# A nanobody against a HicB family antitoxin

The target, a type II toxin-antitoxin system HicB family antitoxin from Alphaproteobacteria: MKIEYAAKFAADEDGRIVVTFRDFPEAVTDGADMDEARKEAVDLLDSTLMFRMRYREDIPAPSKSHKGEELVVPDASVAVKIALYIAMRRGNITAAELSRRLGVDNREIQRILNPHHATKTERMDKAIKATGSRAIIELQPA

The starting nanobody: EVQLVESGGGLVQAGGSLRLSCVASGIILEENEIAWYRQPPGNERDWVATIKGRVKLLADSVKGRFTVSRDNAKNTLYLQMNSLEPEDTATYYCWDADNDIWGQGTLVTVSS

Predicted starting complex, target first:
Amino acid sequence: MKIEYAAKFAADEDGRIVVTFRDFPEAVTDGADMDEARKEAVDLLDSTLMFRMRYREDIPAPSKSHKGEELVVPDASVAVKIALYIAMRRGNITAAELSRRLGVDNREIQRILNPHHATKTERMDKAIKATGSRAIIELQPA
Amino acid sequence: EVQLVESGGGLVQAGGSLRLSCVASGIILEENEIAWYRQPPGNERDWVATIKGRVKLLADSVKGRFTVSRDNAKNTLYLQMNSLEPEDTATYYCWDADNDIWGQGTLVTVSS
């Protein structure tokens, strides 16, 4: 599964570019032009994913992009937290079970599962592997 | 000290509109994650909307009827509520997620 989602860009009557995601009906932002709107799309996706993780909401599989939509990738720090969250939901792995697999206490597991806590990349990689999953890094041209 | 003060609540007929305000002091709302919550009588607080920068998140129950916005010059958060239903009756609170500060709330009553 790739953590990338199709964004819709549409001009409003004031000439601003409104950004929405079909996979996240709650989410909306805008920018003054396409360049700003693309930056805002990343912030919107980051915030939406972190919100869903915080409130234990489902993260849908990405829909196929439609004509005129652009694929948006969250910031890497968000993507790693969301990857762990998705892997735990798929495996029905609780915080307590992940804590046992990692050999960490309850405070540490809560930090790992907090999307707003800056957790070291090594720790996140170990946590994802403890779910039985592996993260793959793909480099694409900007 | 940080304070959030809601206003604009009142009695309105079903199908009507209200605009709630949340005026902040001691913080600058522009960069903070600020939310609207509501508490129906005898029930738990429910999330309504969140704004951070230009990012807006809206609960399914209010999408298409409510909008959230911010006036940076007035350091004020707004909740525009349209097509109100009796189920929207609640005390509405604003909440600063970064400082964990709640306002005192403003009561909205929607009569049928």
């Amino acid at each position: 599964m790739k953590i990338e989602y199709a964004a819709k860009f549409a001009a409003d009557e004031d000439g601003r570019i409104v950004v929405t995601f079909r996979d996240f009906p709650e989410a909306v932002t805008d920018g003054a032009d396409m360049d700003e709107a693309r930056k805002e799309a990343v912030d919107l996706l980051d915030s939406t994913l972190m919100f869903r993780m915080r409130y234990r909401e489902d993260i849908p599989a990405p829909s196929k992009s439609h004509k005129g939509e652009e694929l948006v990738v969250p910031d890497a720090s968000v993507a790693v937290k969301i990857a762990l969250y998705i892997a735990m939901r798929r495996g029905n792995i609780t915080a307590a079970e992940l804590s046992r697999r990692l050999g960490v206490d309850n405070r540490e597991i809560q930090r790992i599962l907090n999307p707003h806590h800056a957790t070291k990349t090594e720790r996140m990689d170990k946590a994802i592997k403890a779910t039985g999953s592996r993260a793959i890094i793909e480099l694409q041209p900007a | 000290e940080v304070q959030l003060v809601e206003s604009g609540g009142g009695l309105v007929q079903a199908g009507g509109s209200l605009r709630l305000s949340c005026v902040a002091s001691g913080i600058i709302l522009e960069e903070n994650e600020i939310a609207w919550y509501r508490q129906p009588p005898g029930n738990e607080r429910d999330w309504v909307a969140t704004i951070k920068g230009r990012v807006k998140l809206l609960a399914d129950s209010v999408k298409g009827r409510f909008t959230v916005s911010r006036d940076n010059a007035k350091n004020t958060l707004y909740l525009q509520m349209n097509s109100l239903e009796p189920e929207d009756t609640a005390t509405y609170y604003c909440w600063d997620a970064d400082n964990d500060i709640w306002g005192q709330g403003t009561l909205v009553t929607v009569s049928s």

The site combines a target loop and strand, Pro25 to Asp30, with a helical surface bearing Leu44, Thr48, Phe51 and Arg54. The binder's CDR2 lies along the strand, framework residues Trp47 and Tyr37 meet target Phe51 and Tyr55, and Glu33 in CDR1 pairs with target Arg54. Both chains have an Arg54, and numbering is sequential, not by an antibody scheme.

All structures and outcomes here are model predictions, not experimental results. Each design is made from the running best and compared with it.

## CDR2 between strand and helix

V55P is predicted to weaken binding severely. Binder Val55 rests against target Asp43 and Leu44, whereas the proline variant cannot be placed reliably. Proline's restricted backbone may distort the stretch that pairs with the target strand.

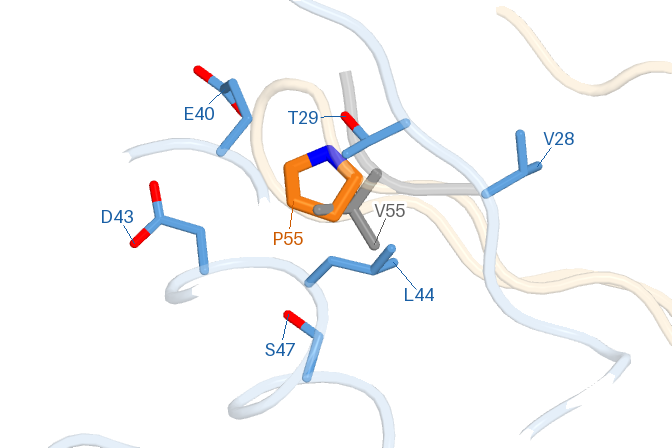
V55P near target Val28, Asp43 and Leu44, with the old side chain gray, the new one orange and target residues blue. Throughout, dashed lines are the polar contacts of just the one model drawn; the text follows the consensus of the predictions, so the two can differ.

With L58Y, the predicted effect is strongly positive, and this becomes the running best. Binder residue 58 keeps its backbone hydrogen bond to target Glu26, and the ring now reaches target Val28, which binder Lys56 stops covering with its side chain. The broad aromatic face probably shields this valine better.

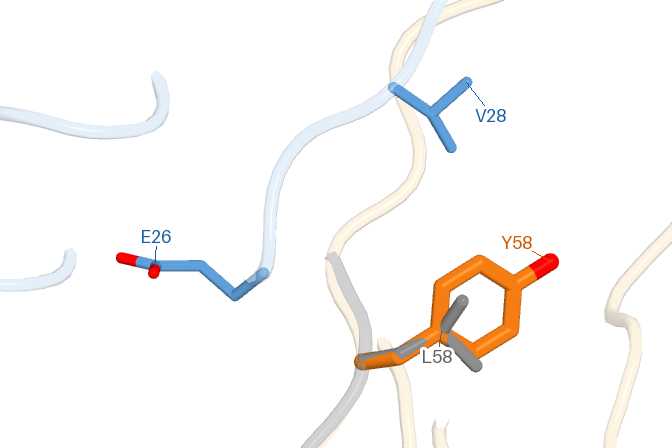
L58Y beside target Glu26 and Val28.

R54K/L57F is predicted to destabilize the complex greatly. Binder Arg54 binds both the backbone and carboxylate of target Asp30 and leans on Glu40; lysine gives these up for a salt bridge to Glu36. Binder Phe57 keeps leucine's neighbors and adds target Ser47, while binder Tyr37 loses its bond to target Tyr55. Either the missing guanidinium or the bulkier ring could be responsible.

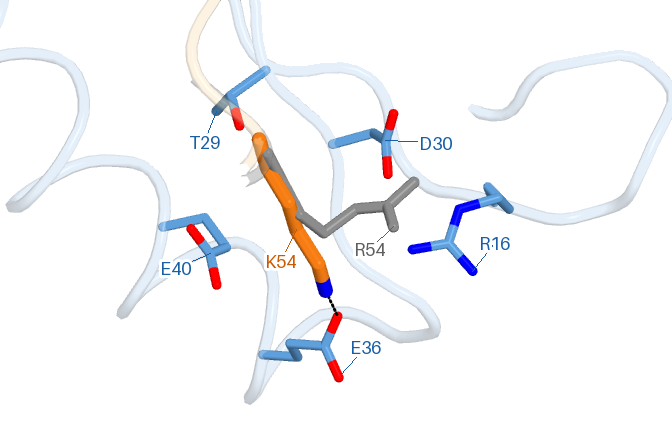
R54K among target Arg16, Thr29, Asp30, Glu36 and Glu40.

L57R has a large negative predicted effect. In the running best, binder Leu57 nestles among target Glu26, Ala27, Thr48 and Phe51; with arginine, no dependable binding mode emerges. A long, charged side chain likely fits poorly in this largely nonpolar recess.

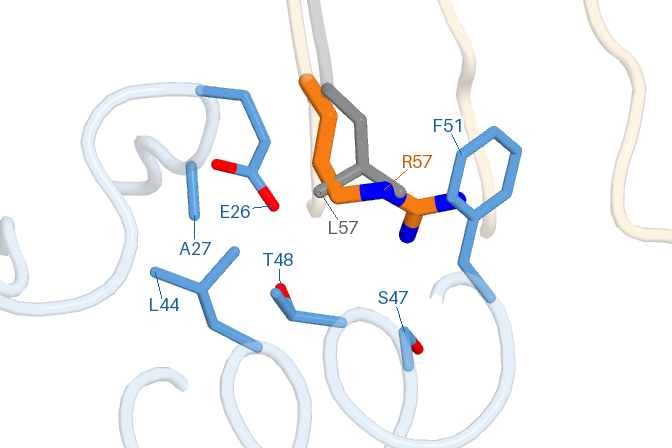
L57R with target Glu26, Ala27, Thr48 and Phe51.

## The Arg54 and Phe51 helix and the strand edge

E33T leaves predicted binding about the same, so the running best stands. Binder Glu33 forms a salt bridge with target Arg54, and the shorter, neutral threonine finds no lasting partner. The bridge apparently contributes little, as is common when charges can be solvated instead.

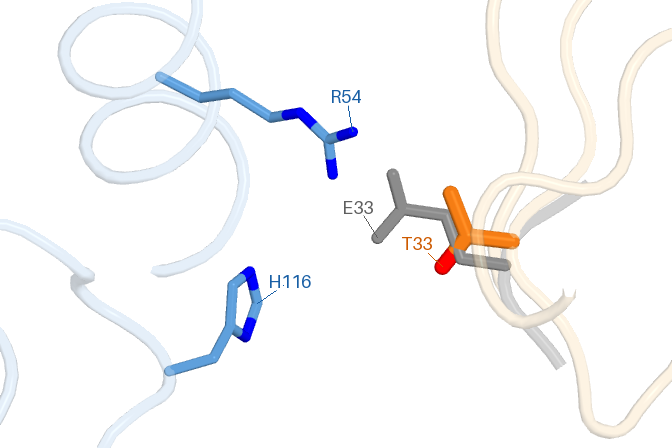
E33T near target Arg54 and His116.

L57I is predicted to weaken binding sharply. Isoleucine still touches target Glu26 and Phe51 and picks up Ser47, but loses leucine's contacts with Ala27 and Thr48. The two side chains are equal in size, so shape seems to matter: branching next to the backbone may keep isoleucine from filling the recess.

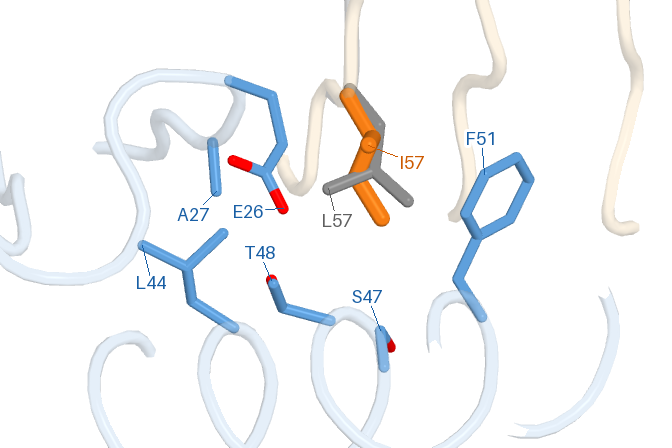
L57I among target Ala27, Ser47, Thr48 and Phe51.

For Y58R the predicted effect is neutral, and tyrosine stays. Arginine preserves the backbone pairing with target Glu26 and the contact with Val28, adding another hydrogen bond to the Glu26 backbone. Its long aliphatic stem can plausibly stand in for the ring.

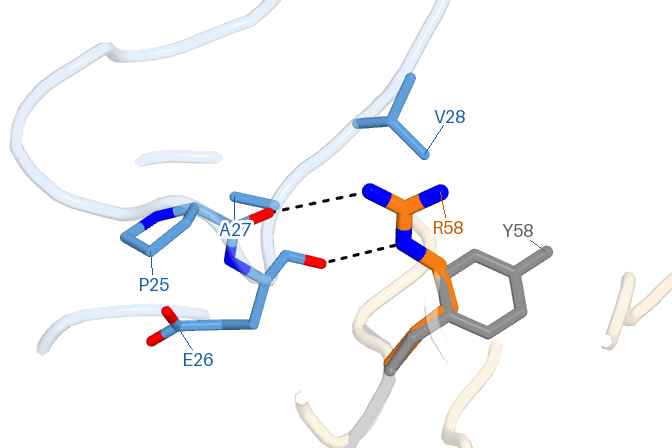
Y58R along target Pro25 to Val28.

T50V is predicted to stabilize the complex and joins the running best. Binder Thr50 only grazes target Phe51, whereas valine sits against the ring. Exchanging a hydroxyl for a methyl keeps the shape and likely gives the aromatic a better nonpolar partner. The gain comes even though binder Glu33 loses its salt bridge.

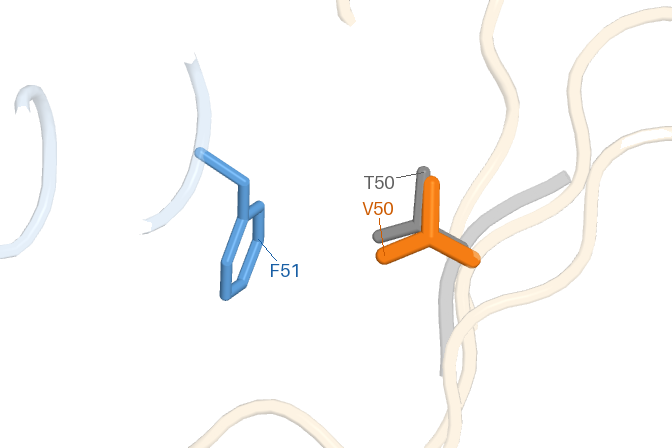
T50V next to target Phe51.

The predicted effect of N32D/A97Y is positive, and both edits are carried forward. Binder residue 32, in CDR1, has no persistent target contact before or after. In CDR3, Ala97 has none either, but Tyr97 lies against target Arg54 and His116 and hydrogen-bonds to the arginine; binder Glu33 also regains its bridge. An aromatic ring suits a flat guanidinium, making tyrosine the likelier contributor, though neither edit is tested alone.

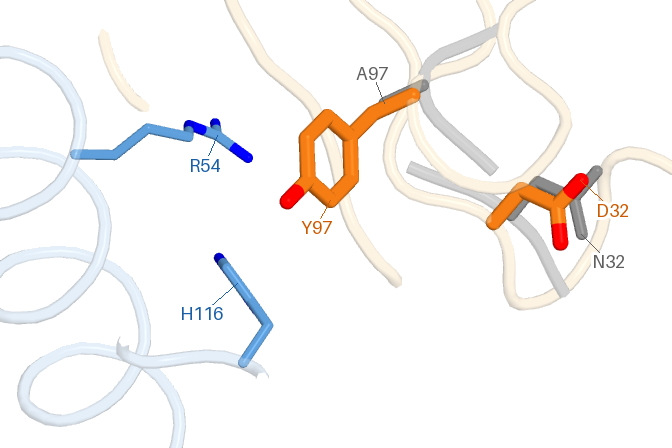
N32D/A97Y, with target Arg54 and His116.

## The contacts around Glu26 and Val28

Y58Q is predicted to weaken binding and is not kept. Glutamine retains the backbone bond to target Glu26 but loses Val28, and binder Tyr97 drops its hydrogen bond to target Arg54. Tyrosine and arginine both reach Val28 while leucine and glutamine do not, which suggests that this contact is what separates them.

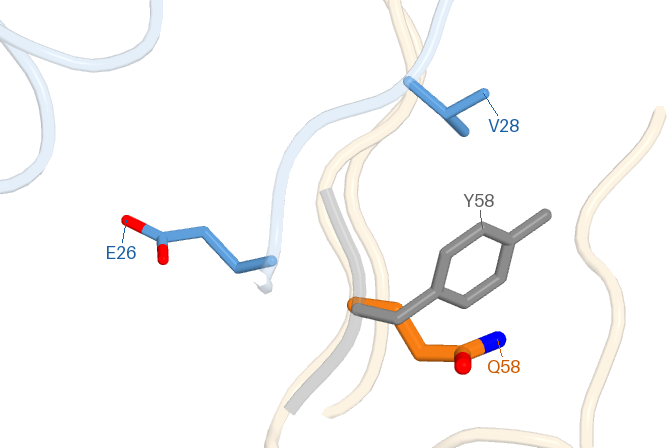
Y58Q beside target Glu26 and Val28.

Y58L/Y97A, which restores the starting residues at both positions, is predicted to destabilize the complex substantially. Binder Leu58 misses target Val28, and Ala97 no longer reaches target Arg54 or His116. Binder Trp95 now meets that arginine, evidently without compensating. The result agrees with the earlier comparison at 58 but cannot give Tyr97's separate share.

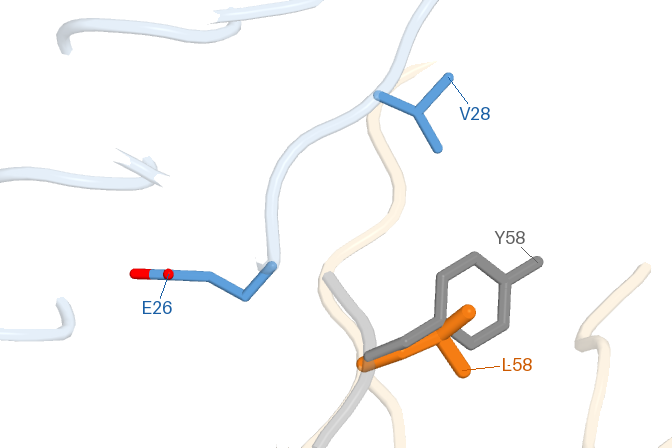
Y58L with target Glu26 and Val28.

Y58P has a strongly negative predicted effect. Binder Tyr58 pairs with the backbone of target Glu26 and covers Val28, while the proline variant yields no trustworthy arrangement. Proline lacks an amide hydrogen and constrains the chain, so it probably disrupts the pairing that every other residue tried here preserves.

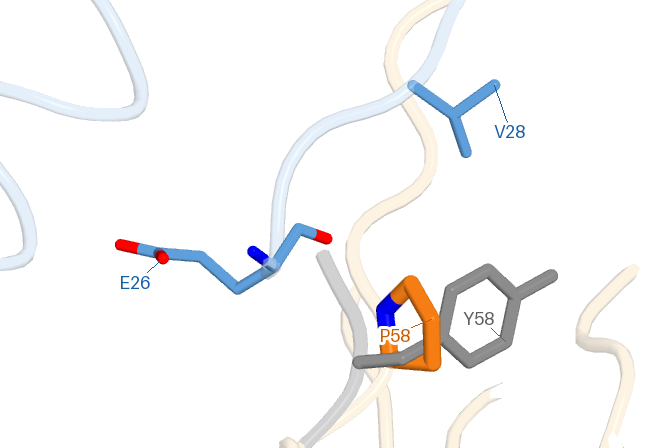
Y58P laid onto the earlier design's pose, near target Glu26 and Val28.

## The Asp30 end of the strand and the periphery

With K56R, predicted binding is essentially unchanged, and lysine remains. Either residue pairs with the backbone of target Val28. Arginine adds a salt bridge to target Asp30, while binder Tyr97 loses its hydrogen bond. The new bridge may offer little because binder Arg54 already engages that carboxylate.

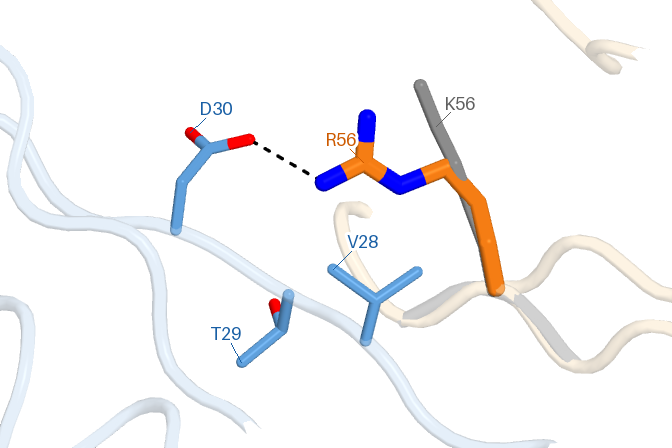
K56R alongside target Val28, Thr29 and Asp30.

I34M makes no appreciable predicted difference and is left out. Neither isoleucine nor methionine at this CDR1 position holds a contact with the target, so the hydrophobic swap presumably leaves the binding surface alone.

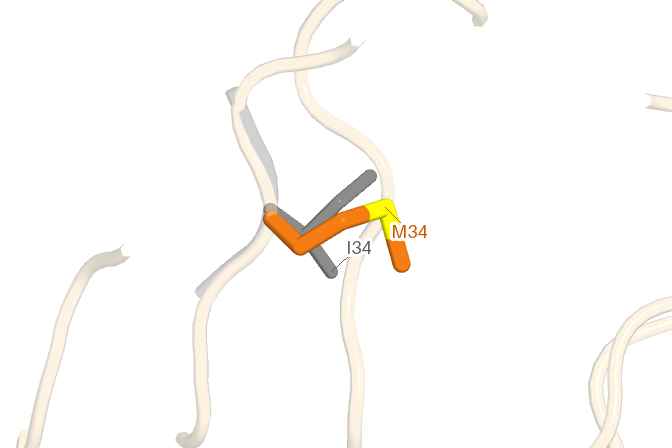
I34M, with no target residue close enough to draw.

D98N is predicted to have little effect, and the running best is retained. This CDR3 residue has no stable target contact, whether charged or neutral. Its neighbor Tyr97 again loses the hydrogen bond to target Arg54 without an evident penalty, suggesting that this bond is dispensable.

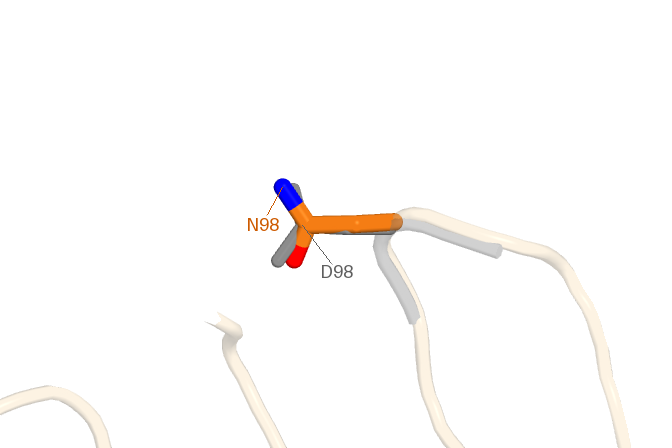
D98N, with no target residue near enough to be shown.

## The resulting complex

The best design overall carries N32D/T50V/L58Y/A97Y. It is predicted to bind much more strongly than the starting nanobody, and its interface is modelled with confidence.

Its sequence: EVQLVESGGGLVQAGGSLRLSCVASGIILEEDEIAWYRQPPGNERDWVAVIKGRVKLYADSVKGRFTVSRDNAKNTLYLQMNSLEPEDTATYYCWDYDNDIWGQGTLVTVSS

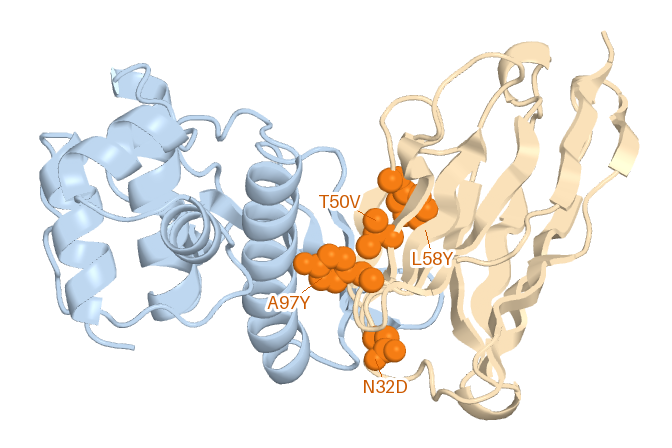
The whole final complex, with the target pale blue, the binder pale orange and side chains that differ from the start as orange spheres.

## What this target wants

The predictions favor a CDR2 that pairs with the target strand, binder residue 56 with Val28 and 58 with Glu26. Position 58 does best with a side chain that also reaches Val28, such as tyrosine or arginine, while 56 accepts lysine or arginine. Proline at 55 or 58 is strongly disfavored.

Against the helix, the predictions favor leucine at binder position 57 over isoleucine or arginine, and a nonpolar valine at 50, which joins Trp47 at target Phe51. Binder Val55 is worth keeping against target Asp43 and Leu44. So is binder Arg54 at target Asp30, although its replacement is tested only together with L57F. Tyrosine at 97 against target Arg54 and His116 looks helpful, with its benefit not separated from that of Asp32.

The edits at binder positions 33, 34 and 98 matter little. Across these designs, predicted gains follow well-fitted side-chain packing more closely than added salt bridges or hydrogen bonds.